Q: What chemical problem does this site pose for a binder?

A: The target is S-adenosylmethionine decarboxylase proenzyme from Bacillales, possibly one domain of it. The site mixes acidic and greasy groups on helices with a neighbouring loop and strand, and it is rich in lysines. A binder has to cover nonpolar surface while accommodating charges of both signs. All structures and outcomes here are computed predictions, not measurements.

Q: The target sequence is MDLKNLALGRHVLIEYYGCTTEIIENNGLIEQYMREAADHAGARVVESVFHHFNPYGVSGAVIIAESHLTIHTWPEYDFASVDVYTCGDEVDPSKAADYLSVKLQAKKTELMEIPRGIAGKIKQFANQRDNKKPEKIEMEKSEG

The starting nanobody, numbered sequentially along its chain, is EVQLVESGGGLVQAGGSLRLSCVASGIISSLNNMAWYRQPPGNERDWVATIARYFTDYADSVKGRFTVSRDNAKNTLYLQMNSLEPEDTATYYCWDREREIWGQGTLVTVSS

Co-folded model of the target and the binder:
């Protein structure tokens, strides 16, 4: 197995279409369901924060020992977008996504998974960074 | 076009069991957003169970007695109903949430 291609985490992005308006406008239900979704994924919830926007929508985050989940809802479009970012082999973000599809009553769910924290690139730039000795504070420059 | 056809209803005594089937016909990509509802005589249609890819959920009144499942090879959704009670008497419908399609229903009568 090539350790250079291992990733620190799995980042699942989910689009929930055709959700029940009354559910996704409700700050308390959204917090409850997001915390429960983390539990279904096998994650340990640490804390959460949720905010209800005027006039519509809920945005929030659940911090888990294995990273986090976030959500933003658009009740005016019956839509919610969620990300589930996890590390470790015992947490399955797909289970959180599936749980939310049921609890938000989504008519259609679309999912994309992105590996995050590619070990080879982290090591490559950490080594290069350790060898740098700038005279003043510099930000990493983009290649134009 | 997609059509849903329920079957397996009938008369059963309290304490008995039935298995309902819902066959989907037409072009179907998956049975991953389906539900069972029931309509008791003279009442509104009530949610019974939902099945997603990894998760199932049940109304409190049927938890532990009913089990939803699917066979994707047969394009069929099932509802196994055990320990039936007279209050379970209803017409049972399957529902495709994405396409907003109902089946025709199958009548279950539970006698005391």
């Amino acid at each position: 197995m090539d350790l250079k291609n291992l990733a620190l985490g799995r980042h699942v992005l989910i689009e929930y279409y055709g959700c029940t308006t009354e559910i996704i406008e409700n700050n308390g239900l959204i917090e409850q369901y997001m915390r429960e979704a983390a539990d279904h994924a096998g994650a340990r919830v640490v804390e959460s924060v949720f905010h209800h926007f005027n006039p519509y929508g809920v945005s929030g985050a659940v911090i888990i020992a294995e990273s986090h989940l976030t959500i933003h809802t658009w009740p005016e479009y019956d839509f919610a977008s969620v990300d589930v970012y996890t590390c470790g082999d015992e947490v399955d973000p797909s289970k959180a996504a599936d749980y939310l599809s049921v609890k938000l009553q989504a008519k259609k769910t679309e999912l994309m998974e992105i590996p995050r924290g590619i070990a080879g690139k982290i090591k490559q730039f950490a080594n290069q960074r350790d060898n740098k000795k700038p005279e003043k504070i510099e930000m990493e420059k983009s290649e134009g | 076009e997609v059509q849903l056809v329920e079957s397996g209803g009938g008369l059963v005594q309290a304490g008995g069991s039935l298995r309902l089937s819902c066959v989907a016909s037409g072009i179907i990509s998956s049975l991953n957003n389906m539900a069972w509802y029931r309509q008791p005589p003279g009442n509104e249609r009530d949610w019974v169970a939902t099945i997603a890819r990894y998760f199932t959920d049940y109304a409190d009144s049927v938890k532990g007695r009913f089990t939803v499942s699917r066979d994707n090879a047969k394009n069929t959704l099932y509802l196994q109903m055990n320990s039936l009670e007279p209050e379970d008497t209803a017409t049972y419908y399957c529902w495709d949430r994405e396409r907003e399609i109902w089946g025709q229903g199958t009548l279950v009568t539970v006698s005391s």

How do they meet?

A: The binder's CDR2 lies against the helices, where the backbone of residues 53 to 55 hydrogen-bonds to the target's D98. CDR1 reaches the loop, and CDR3 meets the strand at the target's K107 and K108.

Q: Taking each swap as a change to the binder, would the F55→P mutant be predicted to lose grip?

A: Yes, its predicted grip loosens. In CDR2, F55 rests against the target's H40, Y99 and V102, and its backbone bonds to the target's D98. Proline has neither an aromatic ring nor a backbone NH, so it may forfeit both roles. The mutant has no reliable placement, and the starting sequence remains the working design.

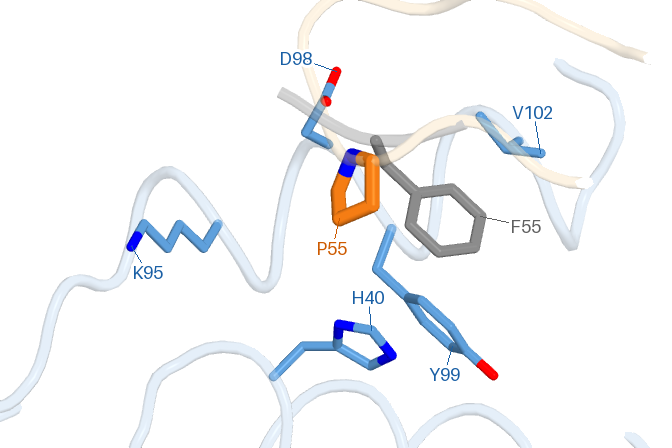
F55→P on the earlier pose near the target's H40, Y99 and V102, with the old side chain gray, the new one orange and target residues blue. Only one of the repeated predictions is pictured each time, with dashes for its possible hydrogen bonds; the description keeps to bonds found in a majority of the models.

Q: Does R53→L + D57→A + R97→T leave the modelled affinity intact?

A: No, modelled affinity drops. R53 bonds through its backbone to the target's D98, D57 forms a salt bridge with the target's K103, and R97, in CDR3, leans on the target's K107. Three charges disappear at once and the pose becomes uncertain, so no single swap can be blamed.

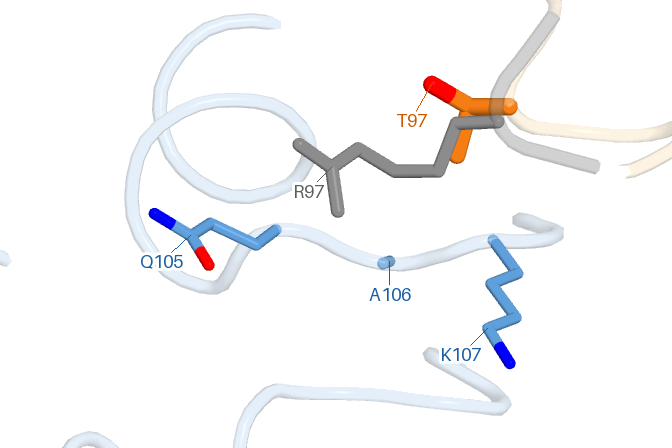
R97→T on the earlier pose, beside the target's Q105, A106 and K107.

Q: What is the predicted binding consequence of D57→P?

A: Improvement, and a large one. This CDR2 position trades its salt bridge with the target's K103 for nonpolar contact with the target's V102. An exposed salt bridge can be worth little, and proline may stiffen the loop while covering the valine. This mutant becomes the working design.

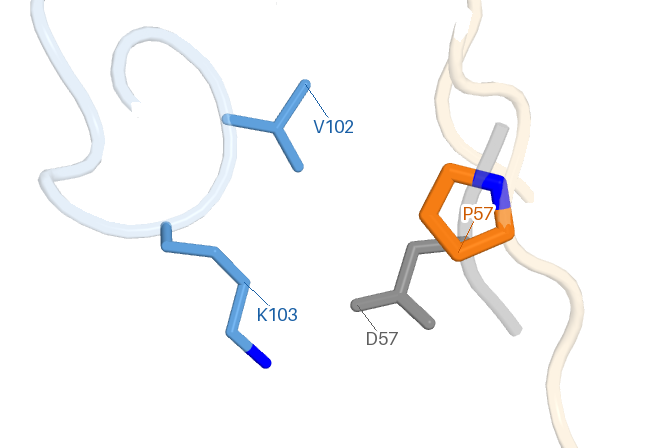
D57→P beside the target's V102 and K103.

Q: Is predicted binding preserved in N33→Y + F55→Q + R97→K?

A: No, it is greatly reduced. In the working design, N33 of CDR1 hydrogen-bonds to the backbone of the target's A106 and K107, while R97 lies along the target's Q105, A106 and K107. Both are replaced, and position 55 loses its ring. Any of these could explain the lack of a clear pose.

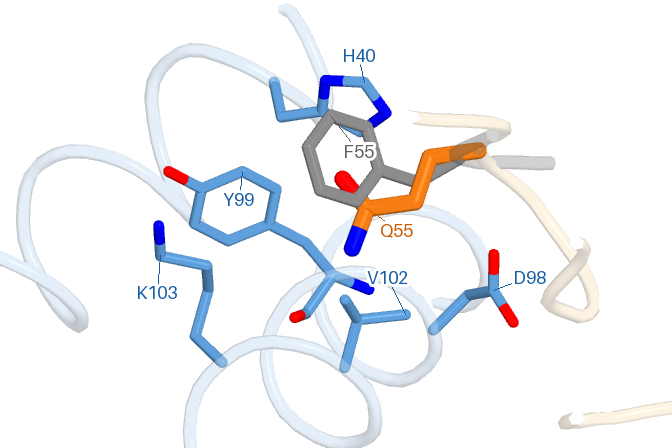
F55→Q on the earlier pose, near the target's H40, Y99 and V102.

Q: Does modelled binding survive N33→Q + A52→L + R97→L?

A: No, it weakens sharply, with no dependable pose. Glutamine keeps N33's amide but may overshoot the target backbone. Leucine adds bulk at A52, which only grazes the target's D98 and V102, and removes the charge and reach of R97. Their effects cannot be separated here.

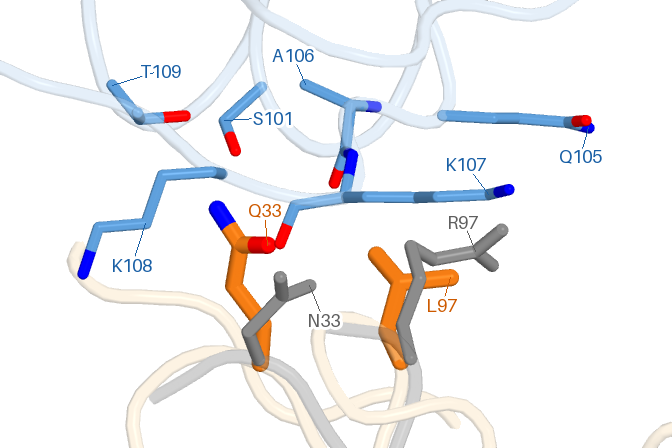
R97→L and N33→Q on the earlier pose, along the target's Q105 to K108.

Q: Is R53→L + F55→L + R97→H expected to bind better or worse than the working design?

A: Much worse, and its placement is unresolved. Leucine can still offer backbone bonds to the target's D98. At 55, though, it may cover the target's H40, Y99 and V102 less well than a flat ring, and histidine falls short of R97's length. Both are possible contributors.

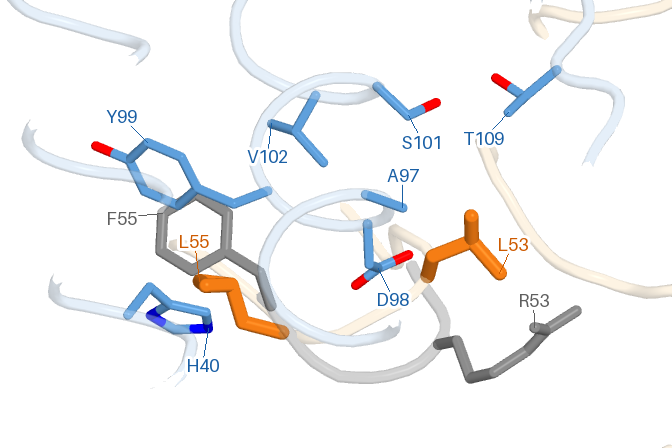
F55→L and R53→L on the earlier pose, near the target's H40, D98, Y99 and V102.

Q: Would A52→L alone be predicted to loosen the grip?

A: Yes, severely, leaving no well-defined pose. A52 only brushes the target's D98 and V102, but light contact need not mean spare room. Leucine probably crowds the helix or distorts CDR2 next to its backbone bonds. This swap could by itself account for the earlier triple mutant that contained it.

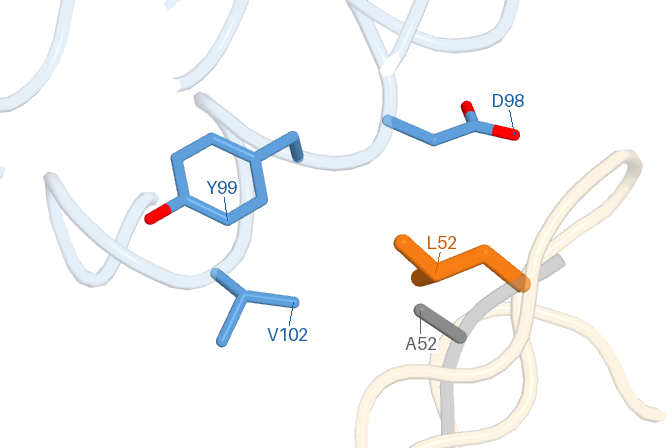
A52→L near the target's D98, Y99 and V102.

Q: Does T56→A leave the computed affinity intact?

A: No, computed affinity falls. Neither threonine nor alanine makes a lasting contact with the target from this CDR2 position, so the contacts do not explain the result. The working design keeps T56.

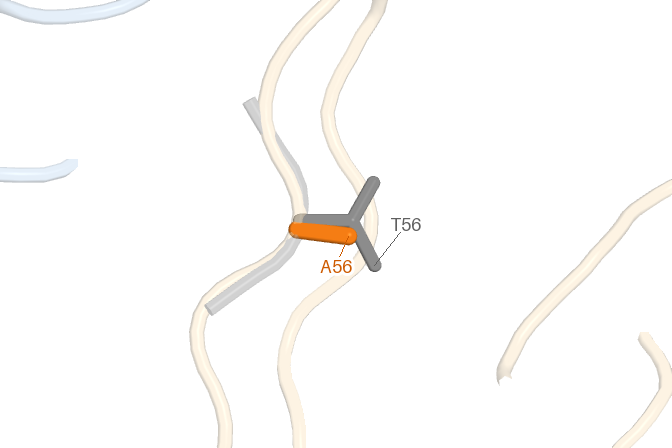
T56→A, with no target residue close enough to be drawn.

Q: How would you sum up the predicted effect of F55→Y on binding?

A: Improvement. Tyrosine keeps the packing against the target's H40, Y99 and V102 and the backbone bond to the target's D98. No new contact explains the gain, although a hydroxyl may suit the polar rim of this patch. Y55 joins P57 in the working design.

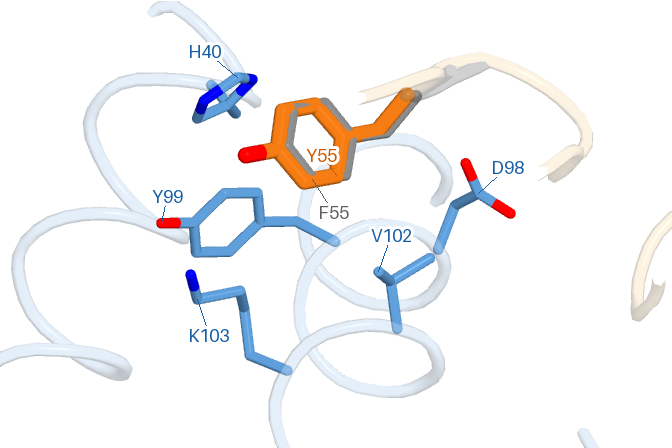
F55→Y among the target's H40, D98, Y99 and V102.

Q: Is modelled binding preserved in N33→Q + R97→G + E98→Y?

A: No, it is much reduced, and the pose is in doubt. The binder's E98, in CDR3, packs against the target's K107 and K108 and forms a salt bridge with K108, which tyrosine cannot do. N33's bonds to the target backbone and R97's packing are also at risk, so the cause may be shared.

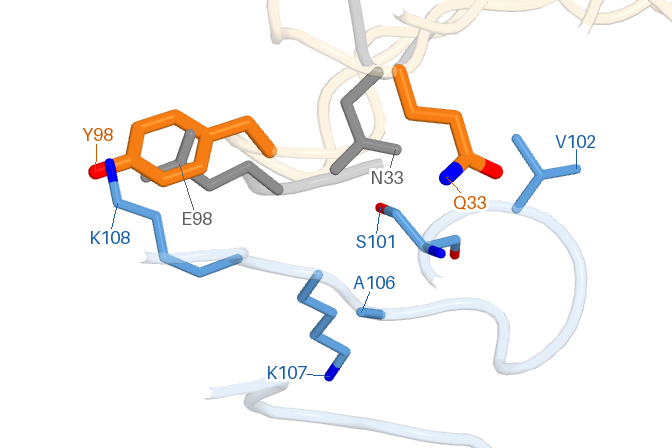
E98→Y and N33→Q on the earlier pose, near the target's A106, K107 and K108.

Q: Does predicted binding survive R97→G by itself?

A: No, it weakens greatly, and no convincing pose emerges. R97 lies against the target's Q105 and K107. Arginine beside lysine may look unfavorable, but their long hydrocarbon stems can pack together. Glycine removes that surface and may also make CDR3 too flexible.

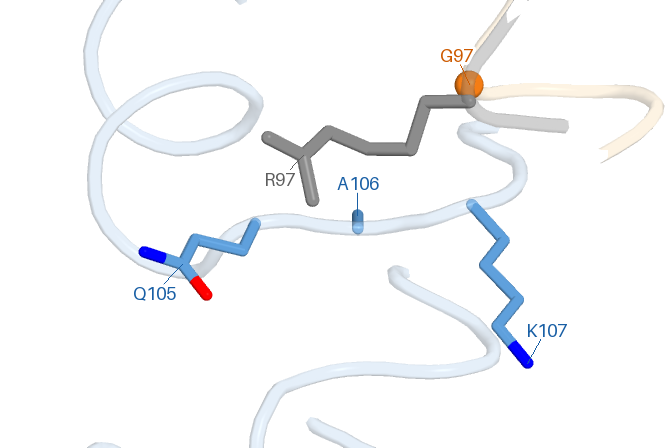
R97→G on the earlier pose, beside the target's Q105, A106 and K107.

Q: Does N33→F + E98→D + E100→Y leave the binder better or worse off in predicted binding?

A: Far worse, with no settled placement. Phenylalanine cannot make N33's side-chain hydrogen bonds, and tyrosine cannot keep the salt bridge from E100, in CDR3, to the target's K107. Aspartate retains the charge facing the target's K108 on a shorter arm. Its own effect is hidden by the other swaps.

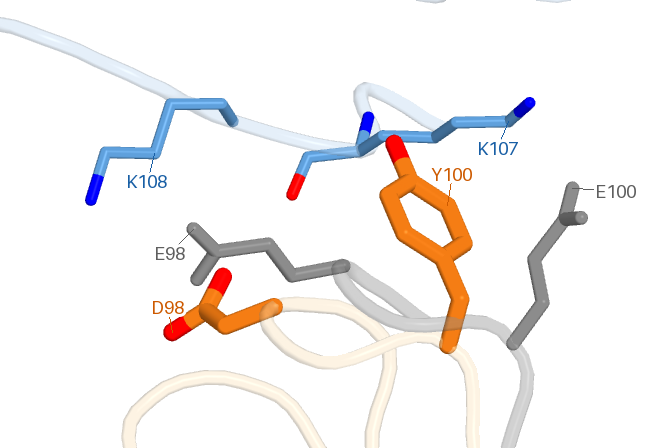
E100→Y and E98→D on the earlier pose, beside the target's K107 and K108.

Q: Would N33→W + Y55→K + E98→Q be expected to lose grip?

A: Yes, its expected grip loosens greatly, and the pose is unreliable. Tryptophan is far bulkier than N33, lysine replaces the ring on the target's H40, Y99 and V102 with a positive charge, and glutamine neutralizes the partner of the target's K108. Each is a plausible cause.

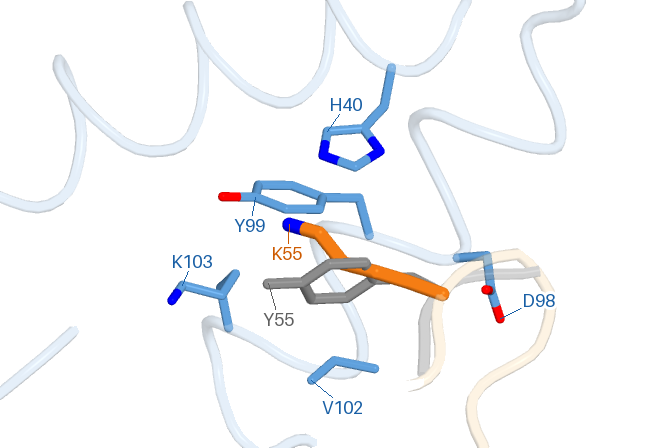
Y55→K on the earlier pose, near the target's H40, Y99 and V102.

Q: Does P57→F leave the predicted affinity intact?

A: No, it drops steeply, and the binder finds no clear position. P57 sits against the target's V102, so a larger greasy group might seem attractive. The result suggests that proline's compact size or backbone constraint matters more than greasiness alone.

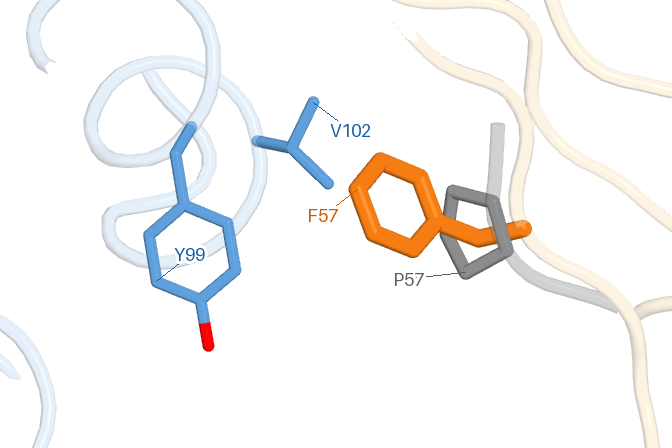
P57→F on the earlier pose, near the target's Y99 and V102.

Q: What does T56→A + P57→D + E98→D do to modelled binding?

A: Improvement, and this becomes the working design. The pose shifts. A56 now grazes the target's V102, while the restored D57 both packs against that valine and regains the salt bridge to the target's K103. The binder's D98 exchanges glutamate's packing and salt bridge for a backbone hydrogen bond to the target's K108.

Elsewhere, framework residues Y37 and W47 gain contact with the target's K107 and Q105 respectively, and Y55 hydrogen-bonds to the target's H40. N33 loses its bonds to the target backbone, and Y54 leaves the target's S94. Since T56→A alone was unfavorable and proline earlier beat aspartate at 57, the gain probably depends on the combination and its new pose.

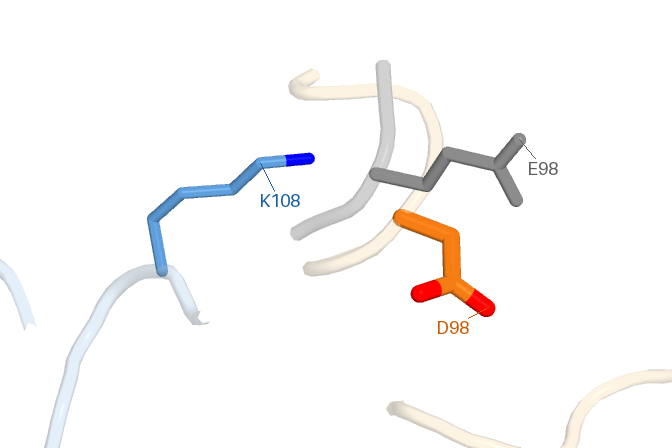
E98→D beside the target's K108, with the old binder laid onto the new pose.

Q: Is predicted binding preserved in R53→Y + Y55→W + D57→Y?

A: No, it is sharply reduced, with no trustworthy pose. R53 bonds through its backbone to the target's D98, Y55 fits against the target's H40, K95, D98 and Y99, and D57 pairs with the target's K103. The swaps remove that salt bridge and Y55's hydroxyl, and three large rings may overcrowd CDR2. The working design stands.

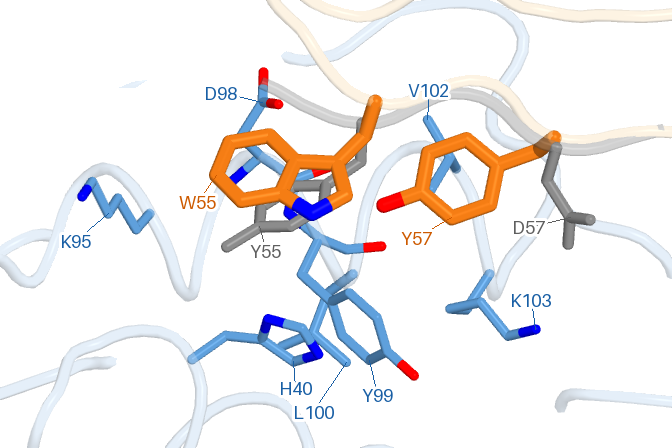
Y55→W and D57→Y on the earlier pose, near the target's H40, Y99, V102 and K103.

Q: Which design comes out best overall?

A: The one that differs from the start by F55→Y + T56→A + E98→D. It is predicted to bind far better than the starting nanobody, with a confidently modelled interface. Its sequence is EVQLVESGGGLVQAGGSLRLSCVASGIISSLNNMAWYRQPPGNERDWVATIARYYADYADSVKGRFTVSRDNAKNTLYLQMNSLEPEDTATYYCWDRDREIWGQGTLVTVSS

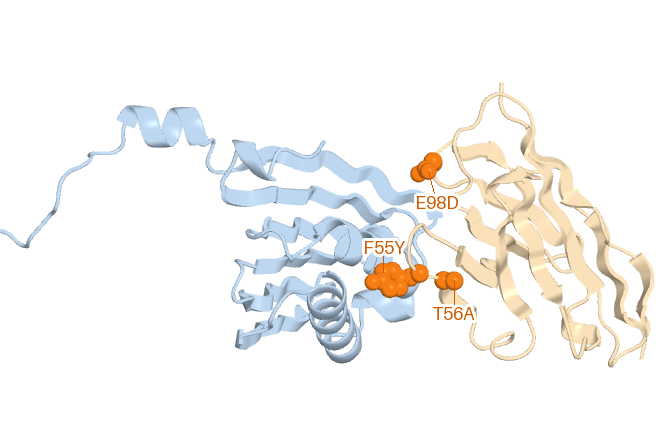
The whole final complex, with the target pale blue, the binder pale orange and side chains that differ from the start as orange spheres.

Q: What does this target want from a binder?

A: On the helices, the predictions favor a CDR2 whose backbone at 53 to 55 bonds to the target's D98. Position 55 suits an aromatic ring, preferably tyrosine, which can also hydrogen-bond to the target's H40. Position 52 favors alanine over leucine. Position 57 suits a compact residue against the target's V102: proline in the earlier pose, or aspartate reaching the target's K103 in the shifted one.

Along the strand, they favor keeping R97, which in the best design hydrogen-bonds to the target's S101, A106 and K108. The binder's Y37, W95, R97 and W102 pack around the target's K107. The binder's D98 and E100 meet the target's K108 through a backbone bond and a salt bridge respectively, although E100 also sits near the like charge of the target's E110.

The predictions argue against proline at 55, glycine at 97 and extra bulk at 52 or 57. Every mutant that replaces N33 or removes a CDR3 acid also fares badly, but each carries other swaps, so those warnings are less certain.